Side-chain changes in a minibinder against an archaeal Mut7-C RNAse domain protein

The target is a Mut7-C RNAse domain-containing protein from Archaea, possibly a single domain of it: MQRPTVLLDEQLFGLDEYLRDLGWTTRKVRPGITDDEVVNLATENKYIVVSLDKKLLSRCRVMGIPSVDLGLEVQAKIVHQSLQRIMTSQGSFERPEGS

The starting design is a helical minibinder of 94 residues: SDADLAVLLIVLLLAMRGKNDKGSPEYAEYSRIGSLLMRAARELAGSPAFQAALERHRRRLQREARRRGKDDPEVAAFYARELEVFERIRRELS

The target site includes helical residues from Phe13 to Tyr18 and from Leu72 to Gln90, Lys28 on a strand, and loop residues such as Glu10, Gln11 and Pro31. All structures and binding outcomes here come from computation, not experiment. Each trial mutates the best design so far, called the reference, and is compared with it. The starting design has no reliably predicted placement on the target.

Trial 1 is Leu8Ile, which is likely to benefit binding. The binder now has a defined position, with Ile8 in helix 1 resting against target Gly14 and Leu15. Isoleucine branches closer to the backbone than leucine and may fit this surface better, though there are no earlier contacts to compare. This design becomes the reference.

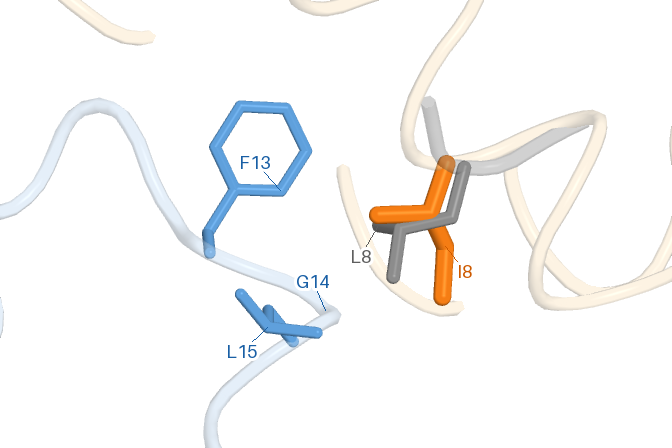
Leu8Ile beside target Phe13, Gly14 and Leu15, with the old side chain gray, the new one orange and target residues blue. Throughout, dashed lines are the polar contacts of just the one model drawn; some don't hold up in repeat predictions, and the text doesn't count them.

Trial 2 combines Ser1Lys, Asp2Ser and Leu44Trp, and the prediction is a large loss. In the reference, binder Ser1 grazes target Tyr18, Asp2 forms a salt bridge with target Arg85, and Leu44 in helix 2 packs against target Ile86 and Met87. The variant cannot be placed reliably. Losing the charge pair or crowding in a tryptophan could each be responsible.

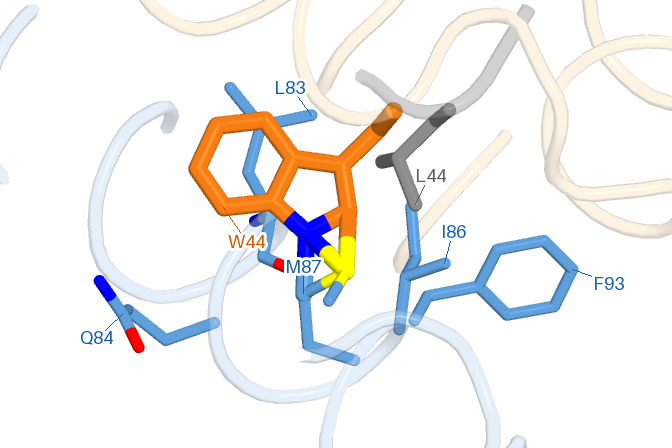
Leu44Trp near target Leu83, Ile86 and Met87.

In trial 3, under Glu64Gln, modelled binding is severely impaired. Binder Glu64 in helix 3 pairs with target Lys28, despite lying near the like-charged target Glu10. Glutamine keeps the size but drops the charge, and the pose becomes uncertain, suggesting that the attraction outweighs the repulsion in this reference.

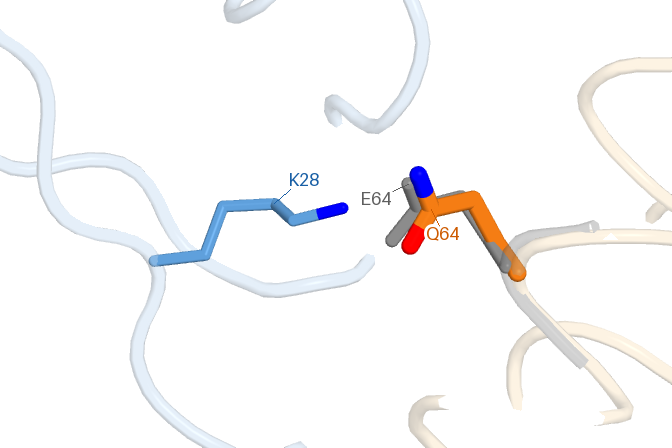
Glu64Gln, overlaid on the reference pose, near target Lys28.

Trial 4 makes Ala80Arg, and predicted affinity worsens sharply. Binder Ala80 in helix 4 has no consistent contact with the target, so the contacts do not explain why the variant loses its defined position.

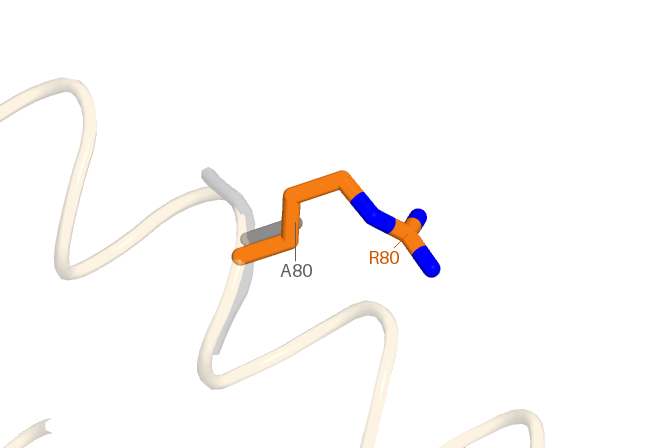
Ala80Arg, with no target residue close enough to draw.

Trial 5 combines Leu5Ala, Arg60Phe and Glu64Asp, which together are likely to be highly detrimental to binding. Binder Leu5 packs against target Tyr18 and Ile78, while Arg60 and Glu64 form salt bridges with target Glu17 and Lys28, respectively. The mutations shrink a hydrophobic contact, remove one charge and shorten the reach of another. No dependable pose remains, and the blame cannot be divided.

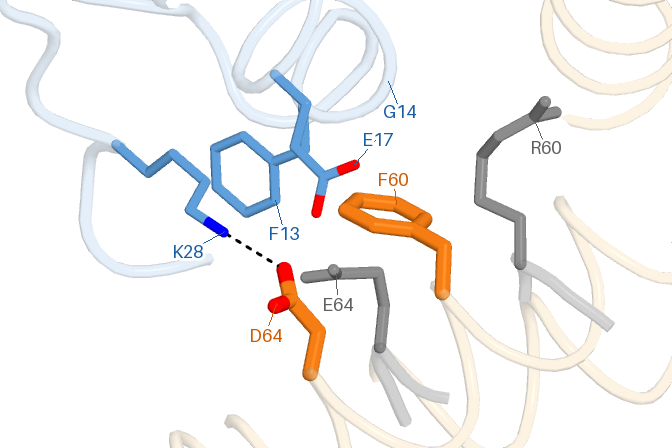
Arg60Phe and Glu64Asp near target Phe13, Gly14, Glu17 and Lys28.

Trial 6 is Arg68Tyr, and the computed result is a large loss. Binder Arg68 in helix 3 forms a salt bridge with target Glu10 and lies against the like-charged target Lys28. Neutral tyrosine cannot supply that bridge, which may be why the placement becomes uncertain.

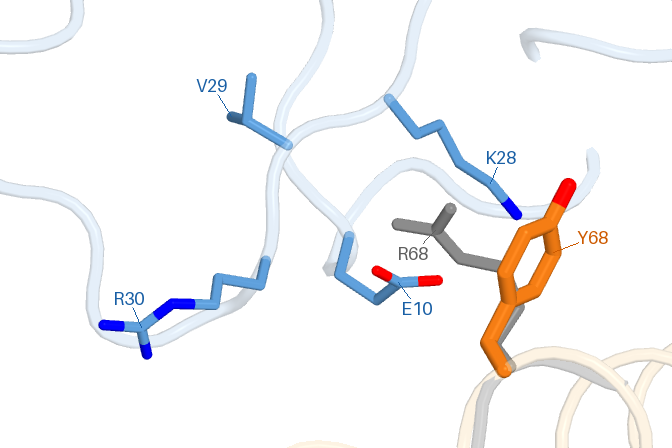
Arg68Tyr, overlaid on the reference pose, near target Glu10 and Lys28.

In trial 7, under Arg68Pro, modelled binding is severely impaired, again without a reliable pose. Proline also gives up the bridge to target Glu10, and it tends to disrupt helices. With two such different replacements faring alike, the missing arginine is the simplest explanation.

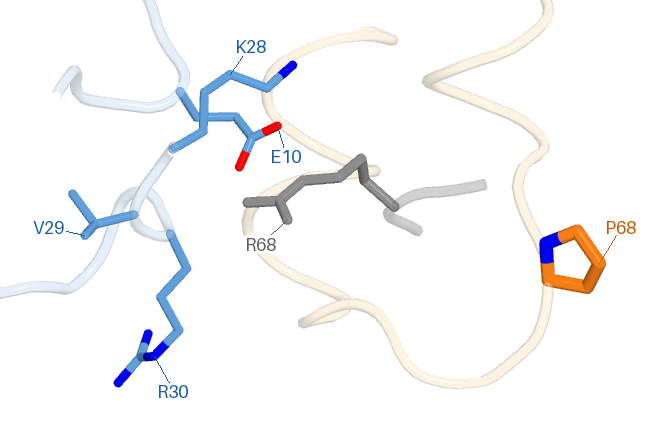
Arg68Pro, overlaid on the reference pose, near target Glu10 and Lys28.

Trial 8 joins Glu43Leu, Arg68Tyr and Glu82Asp, and predicted affinity falls steeply. In the reference, binder Glu43 only brushes target Met87, and Glu82 lies against target Phe13. The variant has no settled position. Arg68Tyr does this alone, so the trial says little about the other two mutations.

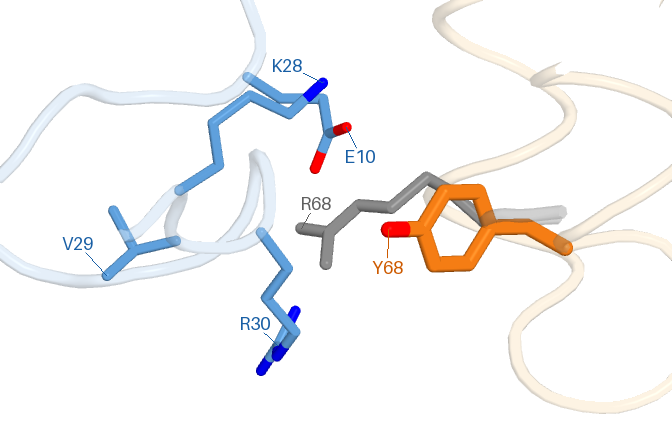
Arg68Tyr, overlaid on the reference pose, with target Glu10, Lys28, Val29 and Arg30.

Trial 9 combines Met16Asn, Ala40Leu and Ser47Asn, which together are likely to benefit binding. Binder Met16 packs against target Gln11 and Leu52, whereas Asn16 makes a hydrogen bond to Gln11. In helix 2, Ala40 scarcely reaches target Leu83, but the larger Leu40 contacts both Leu83 and Met87. Asn47, in a loop, keeps serine's hydrogen bond to target Gln90 and adds packing against it. Binder Leu37 and Phe50 also gain contacts, with target Ala76 and Leu83 respectively. Pairing amides with glutamines and filling a hydrophobic gap are both plausible reasons, but no mutation is isolated. All three enter the reference.

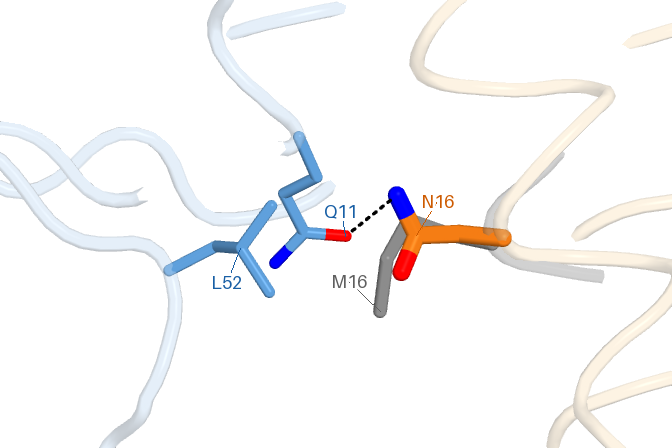
Met16Asn near target Gln11 and Leu52.

Trial 10 applies Arg68Tyr to this new reference, and the prediction is a loss. This time a pose survives. Binder Tyr68 makes a hydrogen bond to target Lys28, which apparently does not make up for the salt bridge to Glu10. Binder Leu12 also loses contact with target Gln11, Leu52 and Gln75, suggesting a wider shift.

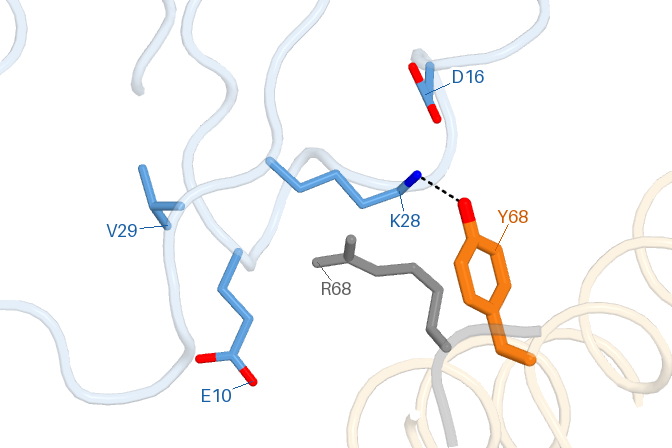
Arg68Tyr near target Glu10, Asp16, Lys28 and Val29.

In trial 11, under Leu5Ile, Lys19Leu and Asn47Met, modelled binding is severely impaired. Binder Ile5 loses target Tyr18 and only skims Ile78 and Ser82. Leu19 cannot make lysine's hydrogen bond to target Gln11. Met47 packs against target Ile86 and Gln90 but gives up the hydrogen bond to Gln90. Binder Ile8 and Leu12 shed contacts too. Weaker packing and lost polar bonds may both contribute.

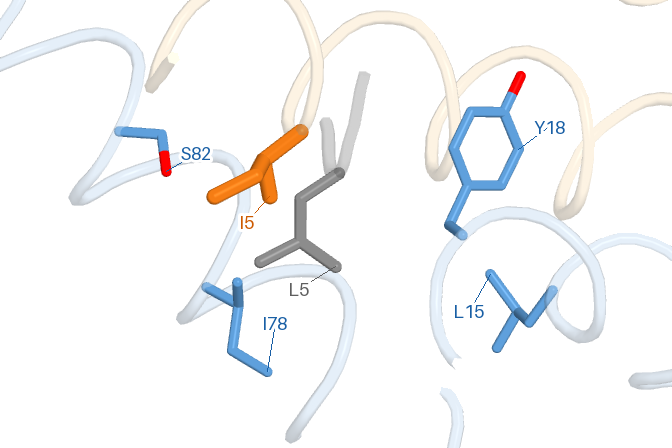
Leu5Ile near target Leu15, Tyr18, Ile78 and Ser82.

Trial 12 makes Leu5Phe, and predicted affinity worsens sharply, leaving no reliable pose. A rigid ring may not fit where binder Leu5 sits against target Tyr18 and Ile78. Since the designs carrying alanine or isoleucine here also fare badly, albeit with other mutations, leucine's shape seems to matter as well as its hydrophobicity.

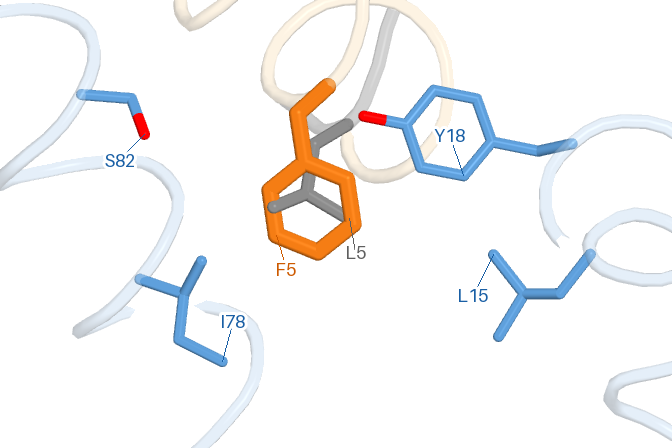
Leu5Phe near target Leu15, Tyr18, Ile78 and Ser82.

Trial 13 is Glu82Asp, which is likely to be highly detrimental to binding. Binder Glu82 in helix 4 lies against target Phe13, while Asp82 makes no lasting contact, and binder Leu12 again loses target Gln11, Leu52 and Gln75. The charge is unchanged, so the cause may be aspartate's shorter reach or its weaker tendency to form helices.

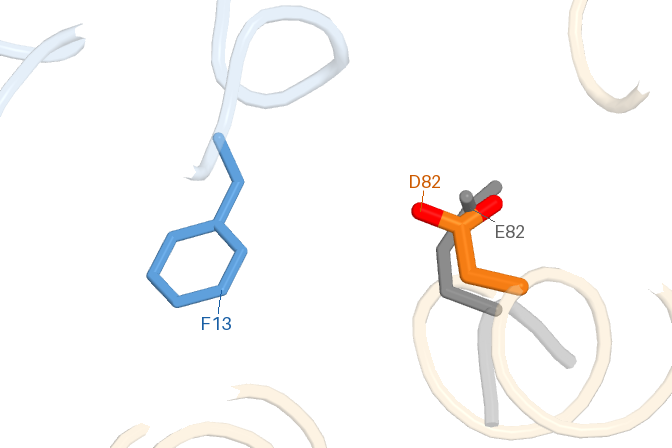
Glu82Asp near target Phe13.

Trial 14 is Leu13Phe, and the computed result is a large loss. Binder Leu13 in helix 1 packs against target Leu72, and with phenylalanine the placement becomes uncertain. The ring is probably too bulky for this spot.

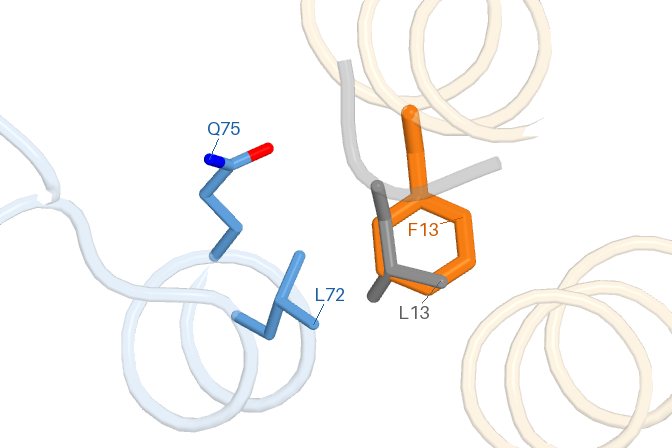
Leu13Phe near target Leu72 and Gln75.

In trial 15, under Leu13Ile, modelled binding is improved. Binder Ile13 keeps the contact with target Leu72 and adds one with Gln75. Together with the phenylalanine result, this suggests a snug space where rearranging the same atoms helps and adding bulk does not. Ile13 joins the reference.

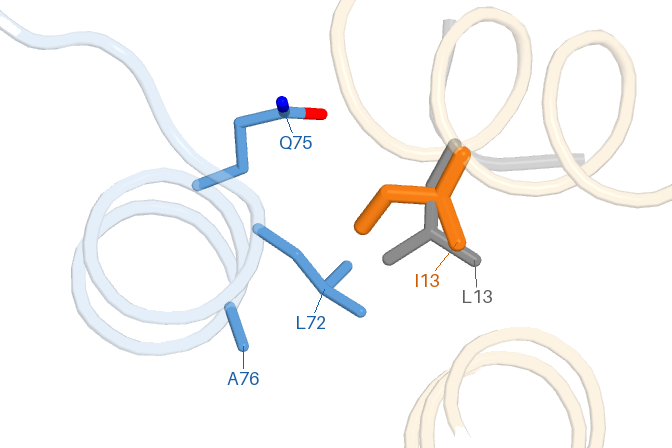
Leu13Ile near target Leu72, Gln75 and Ala76.

Trial 16 makes Phe78Ile, and predicted affinity improves. In helix 4, binder Phe78 touches target Glu10, Gln11 and Pro31, while Ile78 trades Gln11 for the hydrophobic Phe13. Helix 1 adjusts as well: binder Asp4 and Ile8 gain target Tyr18, and Asn16 bonds to the backbone of target Gln11. Packing is lost between binder Asp2, Ile8 and Leu12 and target Arg85, Gly14 and Gln11, respectively. The smaller side chain may let the whole binder settle better. Ile78 is kept.

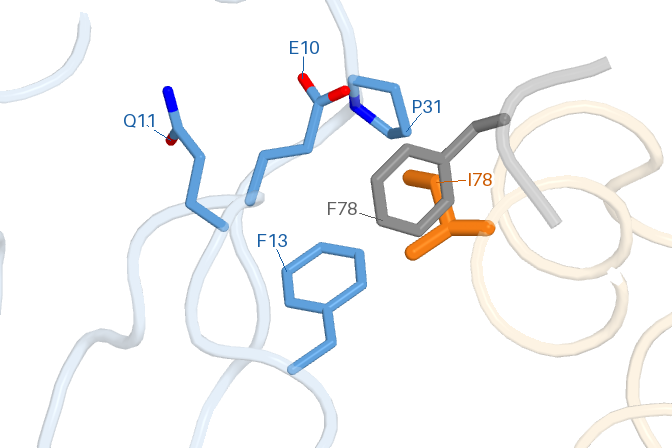
Phe78Ile near target Glu10, Gln11, Phe13 and Pro31.

The best design carries Leu8Ile, Leu13Ile, Met16Asn, Ala40Leu, Ser47Asn and Phe78Ile. It has a confidently modelled interface and is predicted to bind far better than the start: SDADLAVILIVLILANRGKNDKGSPEYAEYSRIGSLLMRLARELAGNPAFQAALERHRRRLQREARRRGKDDPEVAAIYARELEVFERIRRELS

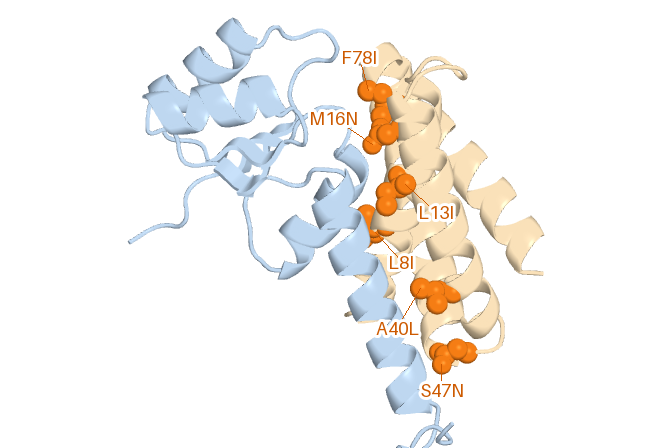
The final complex, with the target pale blue, the binder pale orange and the side chains that differ from the start as orange spheres.

For this target, the predictions favor a core of closely fitted aliphatic side chains. In binder helix 1, Leu5, Ile8, Leu9 and Ile13 cover target Leu15, Tyr18, Leu72, Gln75, Ile78 and Val79. In helix 2, Leu37, Leu40 and Leu44 continue along the target from Ala76 to Met87. In helix 4, Ile78 meets target Phe13 and Pro31.

Around that core, they favor polar partners: binder Asn16 and Asn47 for target Gln11 and Gln90, and binder Asp2, Lys19 and Arg63 for target Arg85, Glu10 and Glu17. These rest on modelled contacts or combined mutations, not on individual tests. Single mutations support keeping binder Glu64, Arg68 and Glu82, although their earlier contacts do not persist in the final model, so the reasons are tentative.

The predictions argue against aromatic rings at binder positions 5, 13, 68 and 78, neutralizing Glu64 or Arg68, shortening Glu82, and placing arginine at position 80.